# Edits to an antibody Fv against a bacterial DUF2958 protein

A tryptophan in a short helix near the C terminus marked one side of the site, which also took in several strands and a loop rich in acidic residues. The target was a bacterial DUF2958 domain-containing protein, possibly a single domain of it. All structures and binding outcomes here are predictions, with no experimental measurements behind them.

Target sequence: MKLITKEIQKILPPLYAQEDISTAKKMVYAKFFTPWSNWTWYVMEYDPKEKLCFGYVKGFENELGYFSLEELENLKGPHGLTIERDLYFKPCKWSEVV

Starting Fv: VH: EVQLQESGPSLVKPSQTLSLTCSVTGDEVKYEYWSWIRKFPGNKLEYMGYISFTGDTFYHPSLKSRISITRDTSKNQYYLQLNSVTTEDTATYYCARGRLKYWGQGTSVTVSS VL: DIVLTQSPATLSVTPGDSVSLSCRASQSVSNKLHWYQQKSHESPRLLIKYANILSSGIPSRFSGSGSGTDFTLSINSVETEDFGMYFCQQSSTPARTFGGGTKLEIK

Computed backbone of the complex, before any changes:
Amino acid sequence: MKLITKEIQKILPPLYAQEDISTAKKMVYAKFFTPWSNWTWYVMEYDPKEKLCFGYVKGFENELGYFSLEELENLKGPHGLTIERDLYFKPCKWSEVV
Amino acid sequence: EVQLQESGPSLVKPSQTLSLTCSVTGDEVKYEYWSWIRKFPGNKLEYMGYISFTGDTFYHPSLKSRISITRDTSKNQYYLQLNSVTTEDTATYYCARGRLKYWGQGTSVTVSS
Amino acid sequence: DIVLTQSPATLSVTPGDSVSLSCRASQSVSNKLHWYQQKSHESPRLLIKYANILSSGIPSRFSGSGSGTDFTLSINSVETEDFGMYFCQQSSTPARTFGGGTKLEIK
């Protein structure tokens, strides 16, 4: 499944673009998840050249950091399942996710 | 504008605990990662660790047995404790936000008998 | 730990010179390499993020290049305000590390 569509890429700011504002007000634009477990990725910033995301990873260890879009798109779960984009997720403030 | 300010003693005796406070304005400690970094005499920088918005911590392996980073979100502050200090812990200590763009001005700590 | 080796240790220049500072990582850090300036009695100042992205408010005479293990900070036409220490820093792991620094001093 394509995790970052052209529509999402148009609204995603580049890396560090939200660094200078209050953290509570930083926007989250996309959510990815594993359909076979509780892993979740919230996307705040994106570099399309490096295919690198900045955001929140919720899983075995929870962290606000960087994750590879290419690694997520290539991950295979049980029975050929892949990581999916939450189609109901609407952009919101970081304070509303935490 | 995000601002950080370190405070604490400038002199600590060997074997004691070094305790520092970082006071934050222009952001909320509750929602972000917050780091401690130190600079030794001779201009060597060492990343010490962080506390996350969940309260989870990371400590550099070389310090893991002696370091504690905590926070008080109601005071918008976070703290460094370094136990059992020696003269080798003499340094300027910095607090810093998230991806390390915003730093405090630093506080000089000397460990001496 | 990922060791960052900076060279030269000291670089003596005249204002107006152009210079390059090297940072080499003991293993690949991809593009997760950042450059800081620290002047006497000041905190570190972020210059370059992610190998080649200029931080907000930093003069365009600063630029960065490289990926993987070899990185360069370039200063085009050094100004008197540029003298001080320069550090690279990697963020590819939670155990972040800094290079040993390059001192840029007046000749």

Numbering runs sequentially along each chain rather than by an antibody scheme. Binder residues are labelled heavy-chain or light-chain, and all others belong to the target. Each variant was built on, and compared with, the best design so far, called the baseline.

## Light-chain Y50R

Light-chain Y50, in CDR-L2, lay against target L15, Y16, L52 and Y66 and hydrogen-bonded to Y66. Introduced into this binder, Y50R was a large predicted improvement for binding, and it became the baseline. The arginine kept contact with Y16 and formed a salt bridge with target E50, while the heavy-chain contacts shifted toward Y56. Pairing with this loop acid probably outweighed the lost aromatic packing.

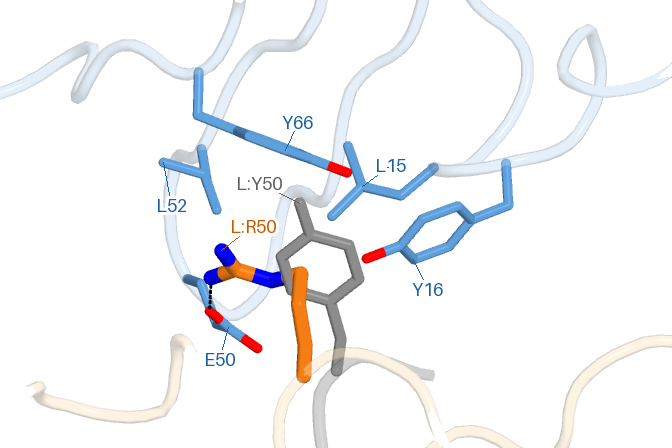
Light-chain Y50R near target Y16, E50 and Y66, with the old side chain gray, the new one orange and target residues blue. Each close-up shows one of several predicted models, with close polar atoms joined by dashes; only those that persist from model to model count as bonds in the text.

## Heavy-chain D27W

Heavy-chain D27, in CDR-H1, touched target S22 and T23 and hydrogen-bonded to the side chain and backbone of T23. The D27W complex was predicted to bind far less tightly than the baseline. No reliable pose emerged. A small carboxylate suits the exposed hydrogen-bond donors at the start of a helix, and a bulky indole presumably could not replace it.

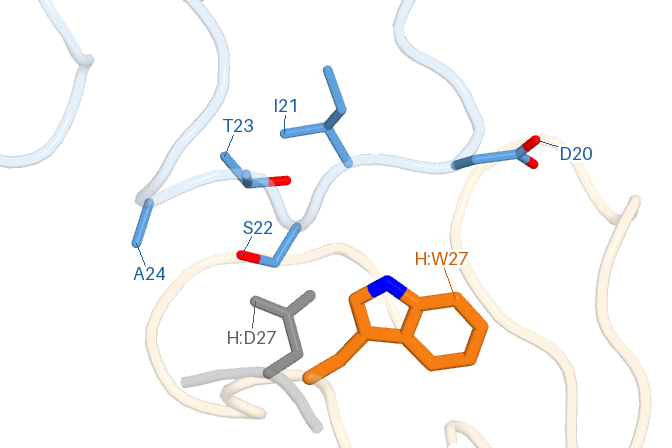
Heavy-chain D27W beside target S22, T23 and A24.

## Heavy-chain Y102W

Heavy-chain Y102, in CDR-H3, rested on target D20 and hydrogen-bonded to it. The Y102W variant was expected to bind worse. Tryptophan only grazed E19 and D20, suggesting that the tyrosine hydroxyl was more useful here than a larger ring.

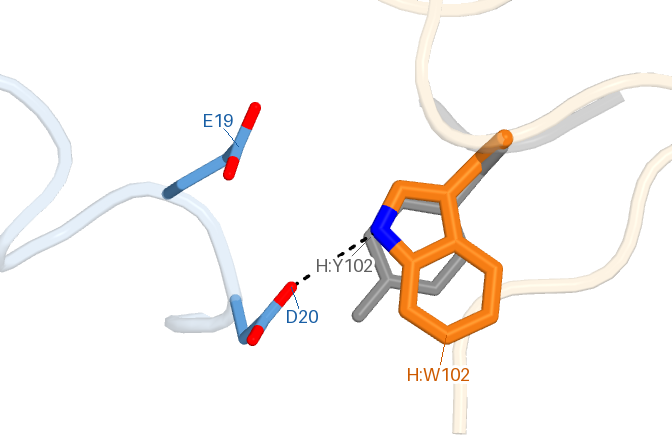
Heavy-chain Y102W beside target E19 and D20.

## Heavy-chain F53L

Heavy-chain F53, in CDR-H2, contacted target Y56, V57, K58 and W94. In silico, F53L lowered affinity. Leucine kept Y56 and W94 and reached L64, but left V57 and K58, and heavy-chain Y31 and E32 lost hydrogen bonds. The smaller side chain probably covered this largely hydrophobic patch less well.

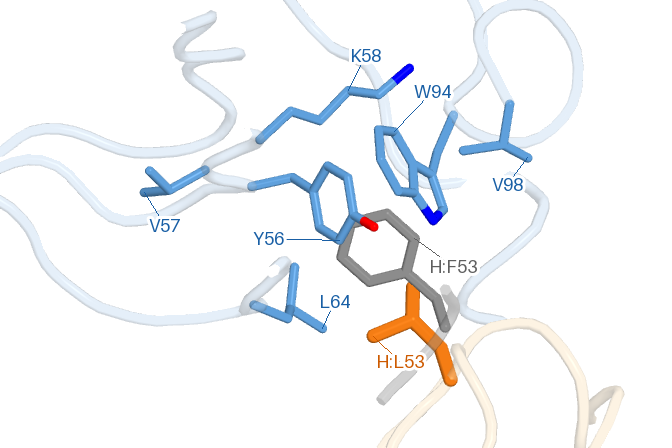
Heavy-chain F53L among target Y56, L64 and W94.

## Heavy-chain Y33H

Heavy-chain Y33, in CDR-H1, sat against target Y56 and L64. Per the model, Y33H left affinity about unchanged, and it was not adopted. Histidine retained only the Y56 contact, so a smaller ring appeared sufficient.

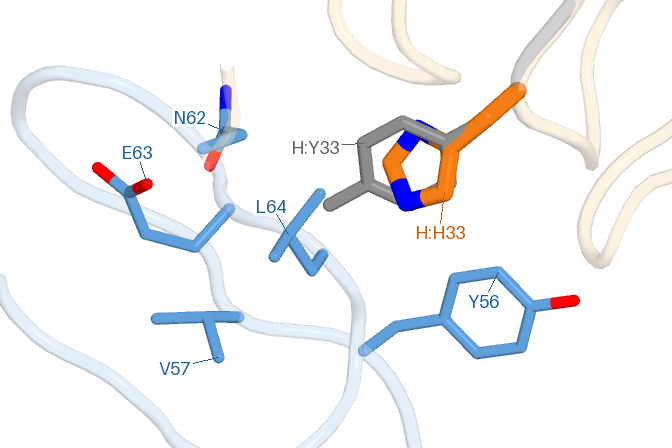
Heavy-chain Y33H near target Y56 and L64.

## Heavy-chain R99Y

Heavy-chain R99, in CDR-H3, lay along target Y16, F54 and Y66 and formed a salt bridge with E45, despite the like charge of nearby K26. R99Y was a major setback for predicted binding. The variant could not be placed with confidence. Tyrosine offered a ring to the aromatic neighbors but no charge for E45, a likely cause.

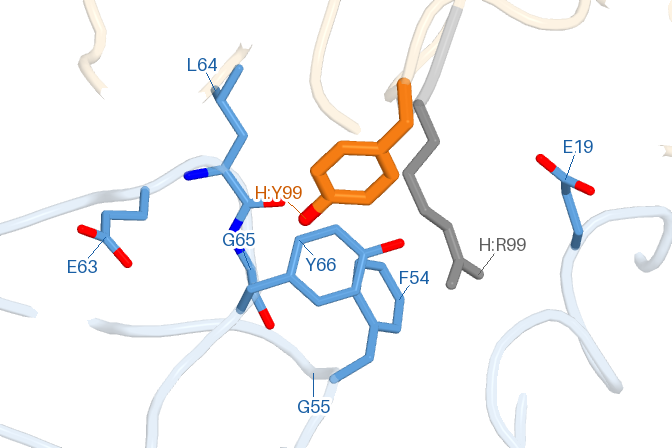
Heavy-chain R99Y overlaid on the baseline pose, near target E19, F54 and Y66.

## Light-chain K49V

Light-chain K49, a framework residue, touched target Y16 and formed a salt bridge with E19. The K49V complex was predicted to bind more tightly, and it became the baseline, carrying Y50R with it. Valine kept the Y16 contact without the salt bridge. Elsewhere, heavy-chain F53 gained E63 and L64, and heavy-chain Y33 regained a hydrogen bond to the L64 backbone, although other CDR-H1 contacts were lost. Removing a charge from among several basic binder residues may have helped, but the contacts alone did not explain the gain.

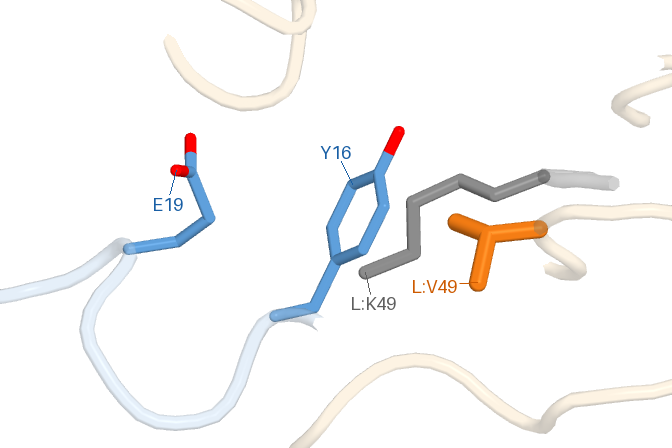
Light-chain K49V beside target Y16 and E19.

## Heavy-chain R99Q

In the new baseline, heavy-chain R99 paired with both target E19 and E45, hydrogen-bonded to Y66 and retained its aromatic neighbors. The R99Q variant was expected to bind far worse. Its position on the target was left uncertain. Glutamine can donate hydrogen bonds but is shorter and neutral, so polarity alone seemed inadequate.

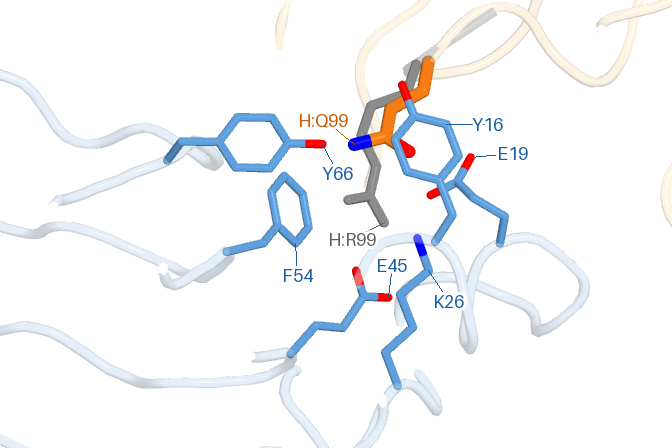
Heavy-chain R99Q overlaid on the baseline pose, near target E19, E45 and Y66.

## Heavy-chain Y31D

Heavy-chain Y31, in CDR-H1, spanned target T23, A24, W94, S95 and V98. In silico, Y31D sharply lowered affinity. The aspartate touched A24 and made backbone-to-backbone hydrogen bonds with T23 and A24, but no longer reached the C-terminal residues. A short, charged side chain was probably a poor match for this mostly nonpolar surface.

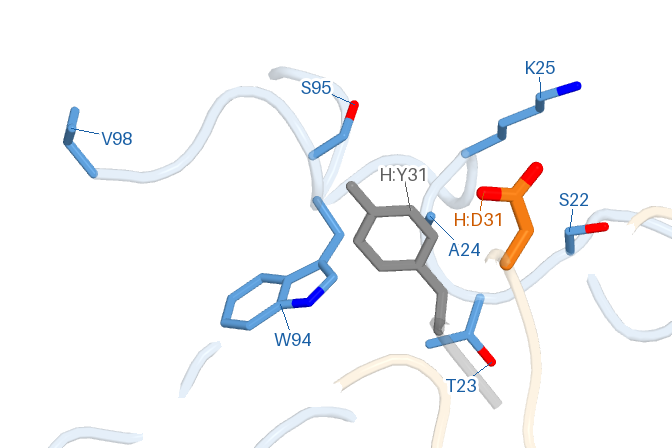
Heavy-chain Y31D near target T23, A24, W94 and V98.

## Heavy-chain D27L

Heavy-chain D27 now hydrogen-bonded to target S22 as well as T23. Per the model, D27L greatly reduced affinity. No dependable complex was obtained. Leucine is much closer to aspartate in size than tryptophan is, which pointed to lost hydrogen bonding, rather than bulk alone, as the shared problem.

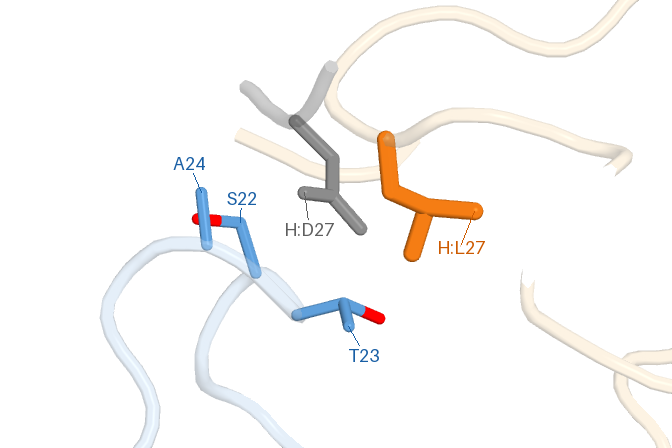
Heavy-chain D27L beside target S22, T23 and A24.

## Heavy-chain T54K

Heavy-chain T54, in CDR-H2, only brushed target N62. T54K was a roughly neutral change for predicted binding and was not kept. Lysine formed a salt bridge with target E61 and hydrogen-bonded to the N62 backbone. These gains may have been offset, since heavy-chain D56 came close to the like-charged E61 and heavy-chain D27 lost a hydrogen bond to T23.

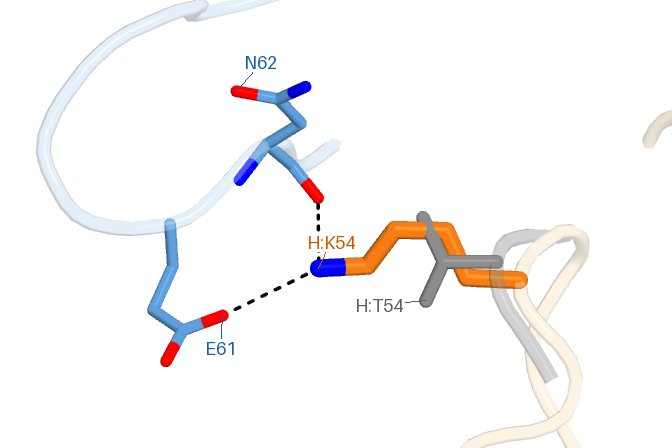
Heavy-chain T54K beside target E61 and N62.

## Heavy-chain Y31M

Heavy-chain Y31 linked the target's T23 and A24 to its W94, S95 and V98. The Y31M complex was predicted to bind less tightly than the baseline. Methionine kept T23, A24 and W94 but missed S95 and V98, and heavy-chain F53 lost W94 and V98. Its nonpolar chain probably explained the milder penalty than with aspartate, though it lacked the breadth of a ring.

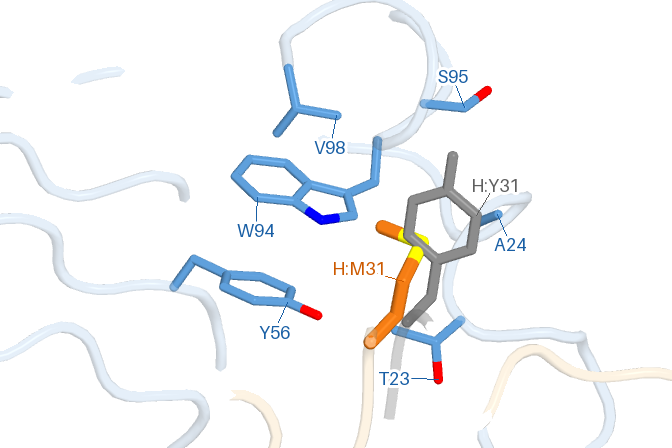
Heavy-chain Y31M near target T23, A24, W94 and V98.

## Heavy-chain E32L

Heavy-chain E32, in CDR-H1, hydrogen-bonded to target T23 and formed a salt bridge with K26. The E32L variant was expected to bind much worse. Leucine touched T23 and L64 but made neither polar interaction, and heavy-chain Y31, Y33 and F53 each lost a contact. Nonpolar packing apparently could not substitute for a polar partner beside T23.

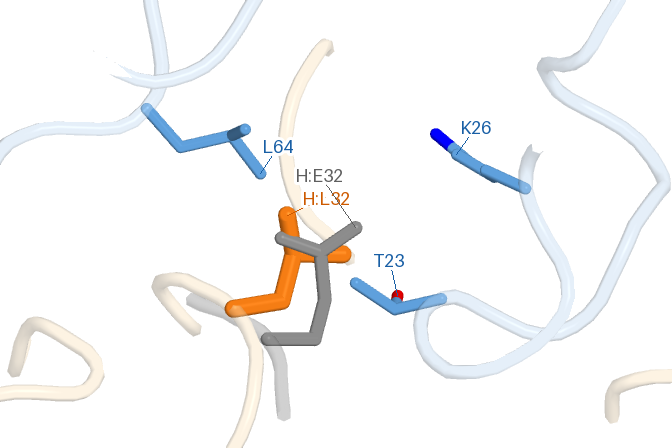
Heavy-chain E32L among target T23, K26 and L64.

## Heavy-chain F53M

In this baseline, heavy-chain F53 covered target Y56, N62, E63, L64, W94 and V98. In silico, F53M weakened binding. Methionine retained only Y56, L64 and W94, the same partners leucine had found. Hydrophobicity without the flat ring again seemed insufficient.

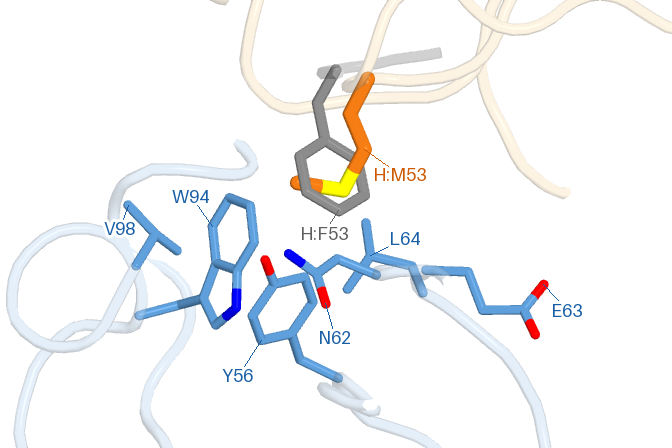
Heavy-chain F53M among target Y56, L64, W94 and V98.

## Heavy-chain R99I

Heavy-chain R99 joined target E19 and E45 while lying against Y16, F54 and Y66. Per the model, R99I caused a large drop in affinity. The binder again had no well-defined placement. Aromatic, polar and aliphatic replacements had thus fared alike, suggesting that the pocket needed arginine's combination of reach and positive charge.

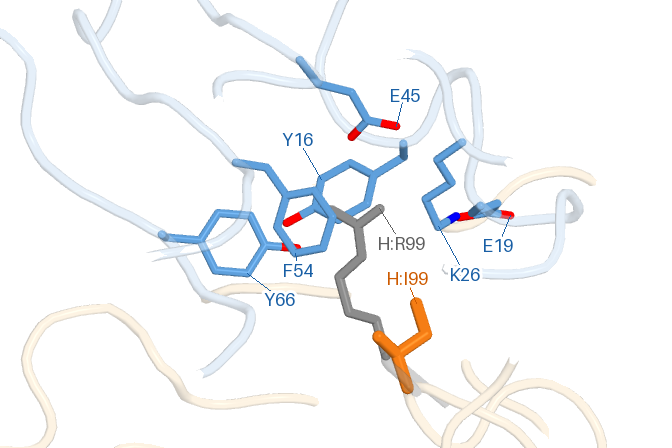
Heavy-chain R99I overlaid on the baseline pose, near target E19, E45, F54 and Y66.

## Heavy-chain F53Y

The ring of heavy-chain F53 lay between the target's Y56 and N62–L64 strand segments and its W94 and V98. F53Y was a setback for predicted binding. Tyrosine added hydrogen bonds to the backbone of N62 and E63 but lost contact with L64, as did the hydrogen bond from heavy-chain Y33. Accommodating the hydroxyl may have pulled the ring from its preferred position.

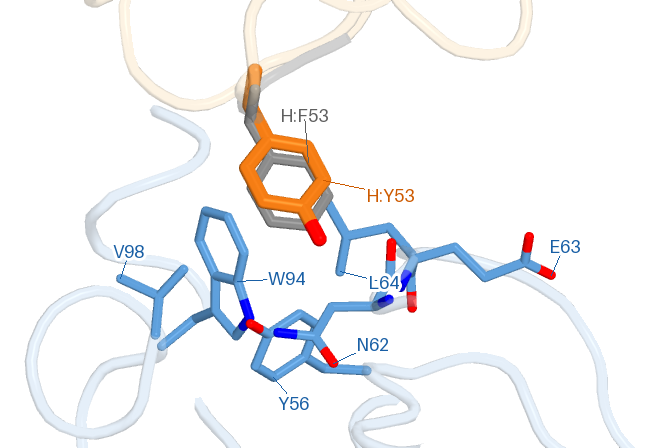
Heavy-chain F53Y among target Y56, N62, E63 and L64.

## Heavy-chain E32N

Heavy-chain E32 engaged target T23 through a hydrogen bond and K26 through its charge. The E32N complex was predicted to bind about as tightly as the baseline, which was retained. Asparagine kept the T23 hydrogen bond without the salt bridge, while heavy-chain R97 exchanged its own T23 hydrogen bond for a salt bridge with E19. Set beside E32L, this suggested that hydrogen bonding mattered more here than charge.

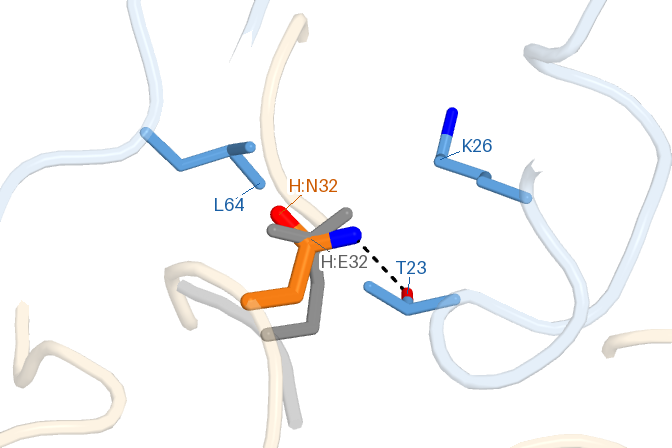
Heavy-chain E32N near target T23, K26 and L64.

## Final design

The best design carried light-chain K49V/Y50R with an unchanged heavy chain. It was predicted to bind far better than the starting Fv, with a confidently modelled interface.

Final Fv: VH: EVQLQESGPSLVKPSQTLSLTCSVTGDEVKYEYWSWIRKFPGNKLEYMGYISFTGDTFYHPSLKSRISITRDTSKNQYYLQLNSVTTEDTATYYCARGRLKYWGQGTSVTVSS VL: DIVLTQSPATLSVTPGDSVSLSCRASQSVSNKLHWYQQKSHESPRLLIVRANILSSGIPSRFSGSGSGTDFTLSINSVETEDFGMYFCQQSSTPARTFGGGTKLEIK

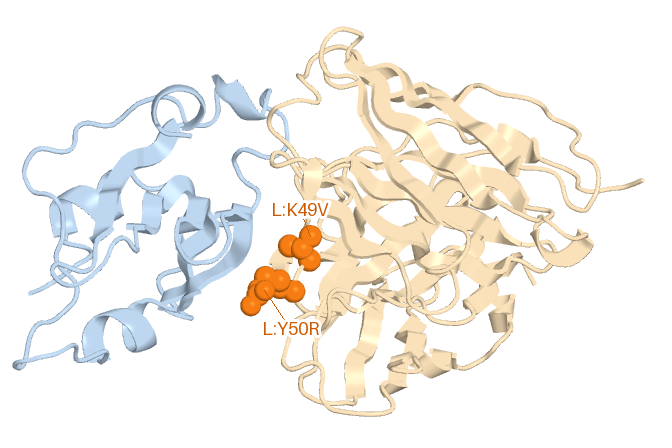
The final complex, with the target pale blue, the binder pale orange and the side chains that differ from the start as orange spheres.

## What the target favored

The predictions favored arginine at heavy-chain 99, reaching target E19 and E45 past Y16, F54 and Y66. Around target S22 and T23, they favored aspartate at heavy-chain 27 and a hydrogen-bonding residue, glutamate or asparagine, at heavy-chain 32. The W94 and V98 patch was best served by tyrosine at heavy-chain 31 and phenylalanine at heavy-chain 53, and target D20 by tyrosine at heavy-chain 102. On the light chain, arginine at 50 suited target E50, and valine at 49 suited Y16. Heavy-chain 33 and 54 each tolerated the replacement tried.

The predictions argued against neutral residues at heavy-chain 99, hydrophobic ones at heavy-chain 27 or 32, and loss of the rings at heavy-chain 31 or 53. Added polar contacts were no guarantee of higher predicted affinity, particularly when they came at the cost of hydrophobic packing.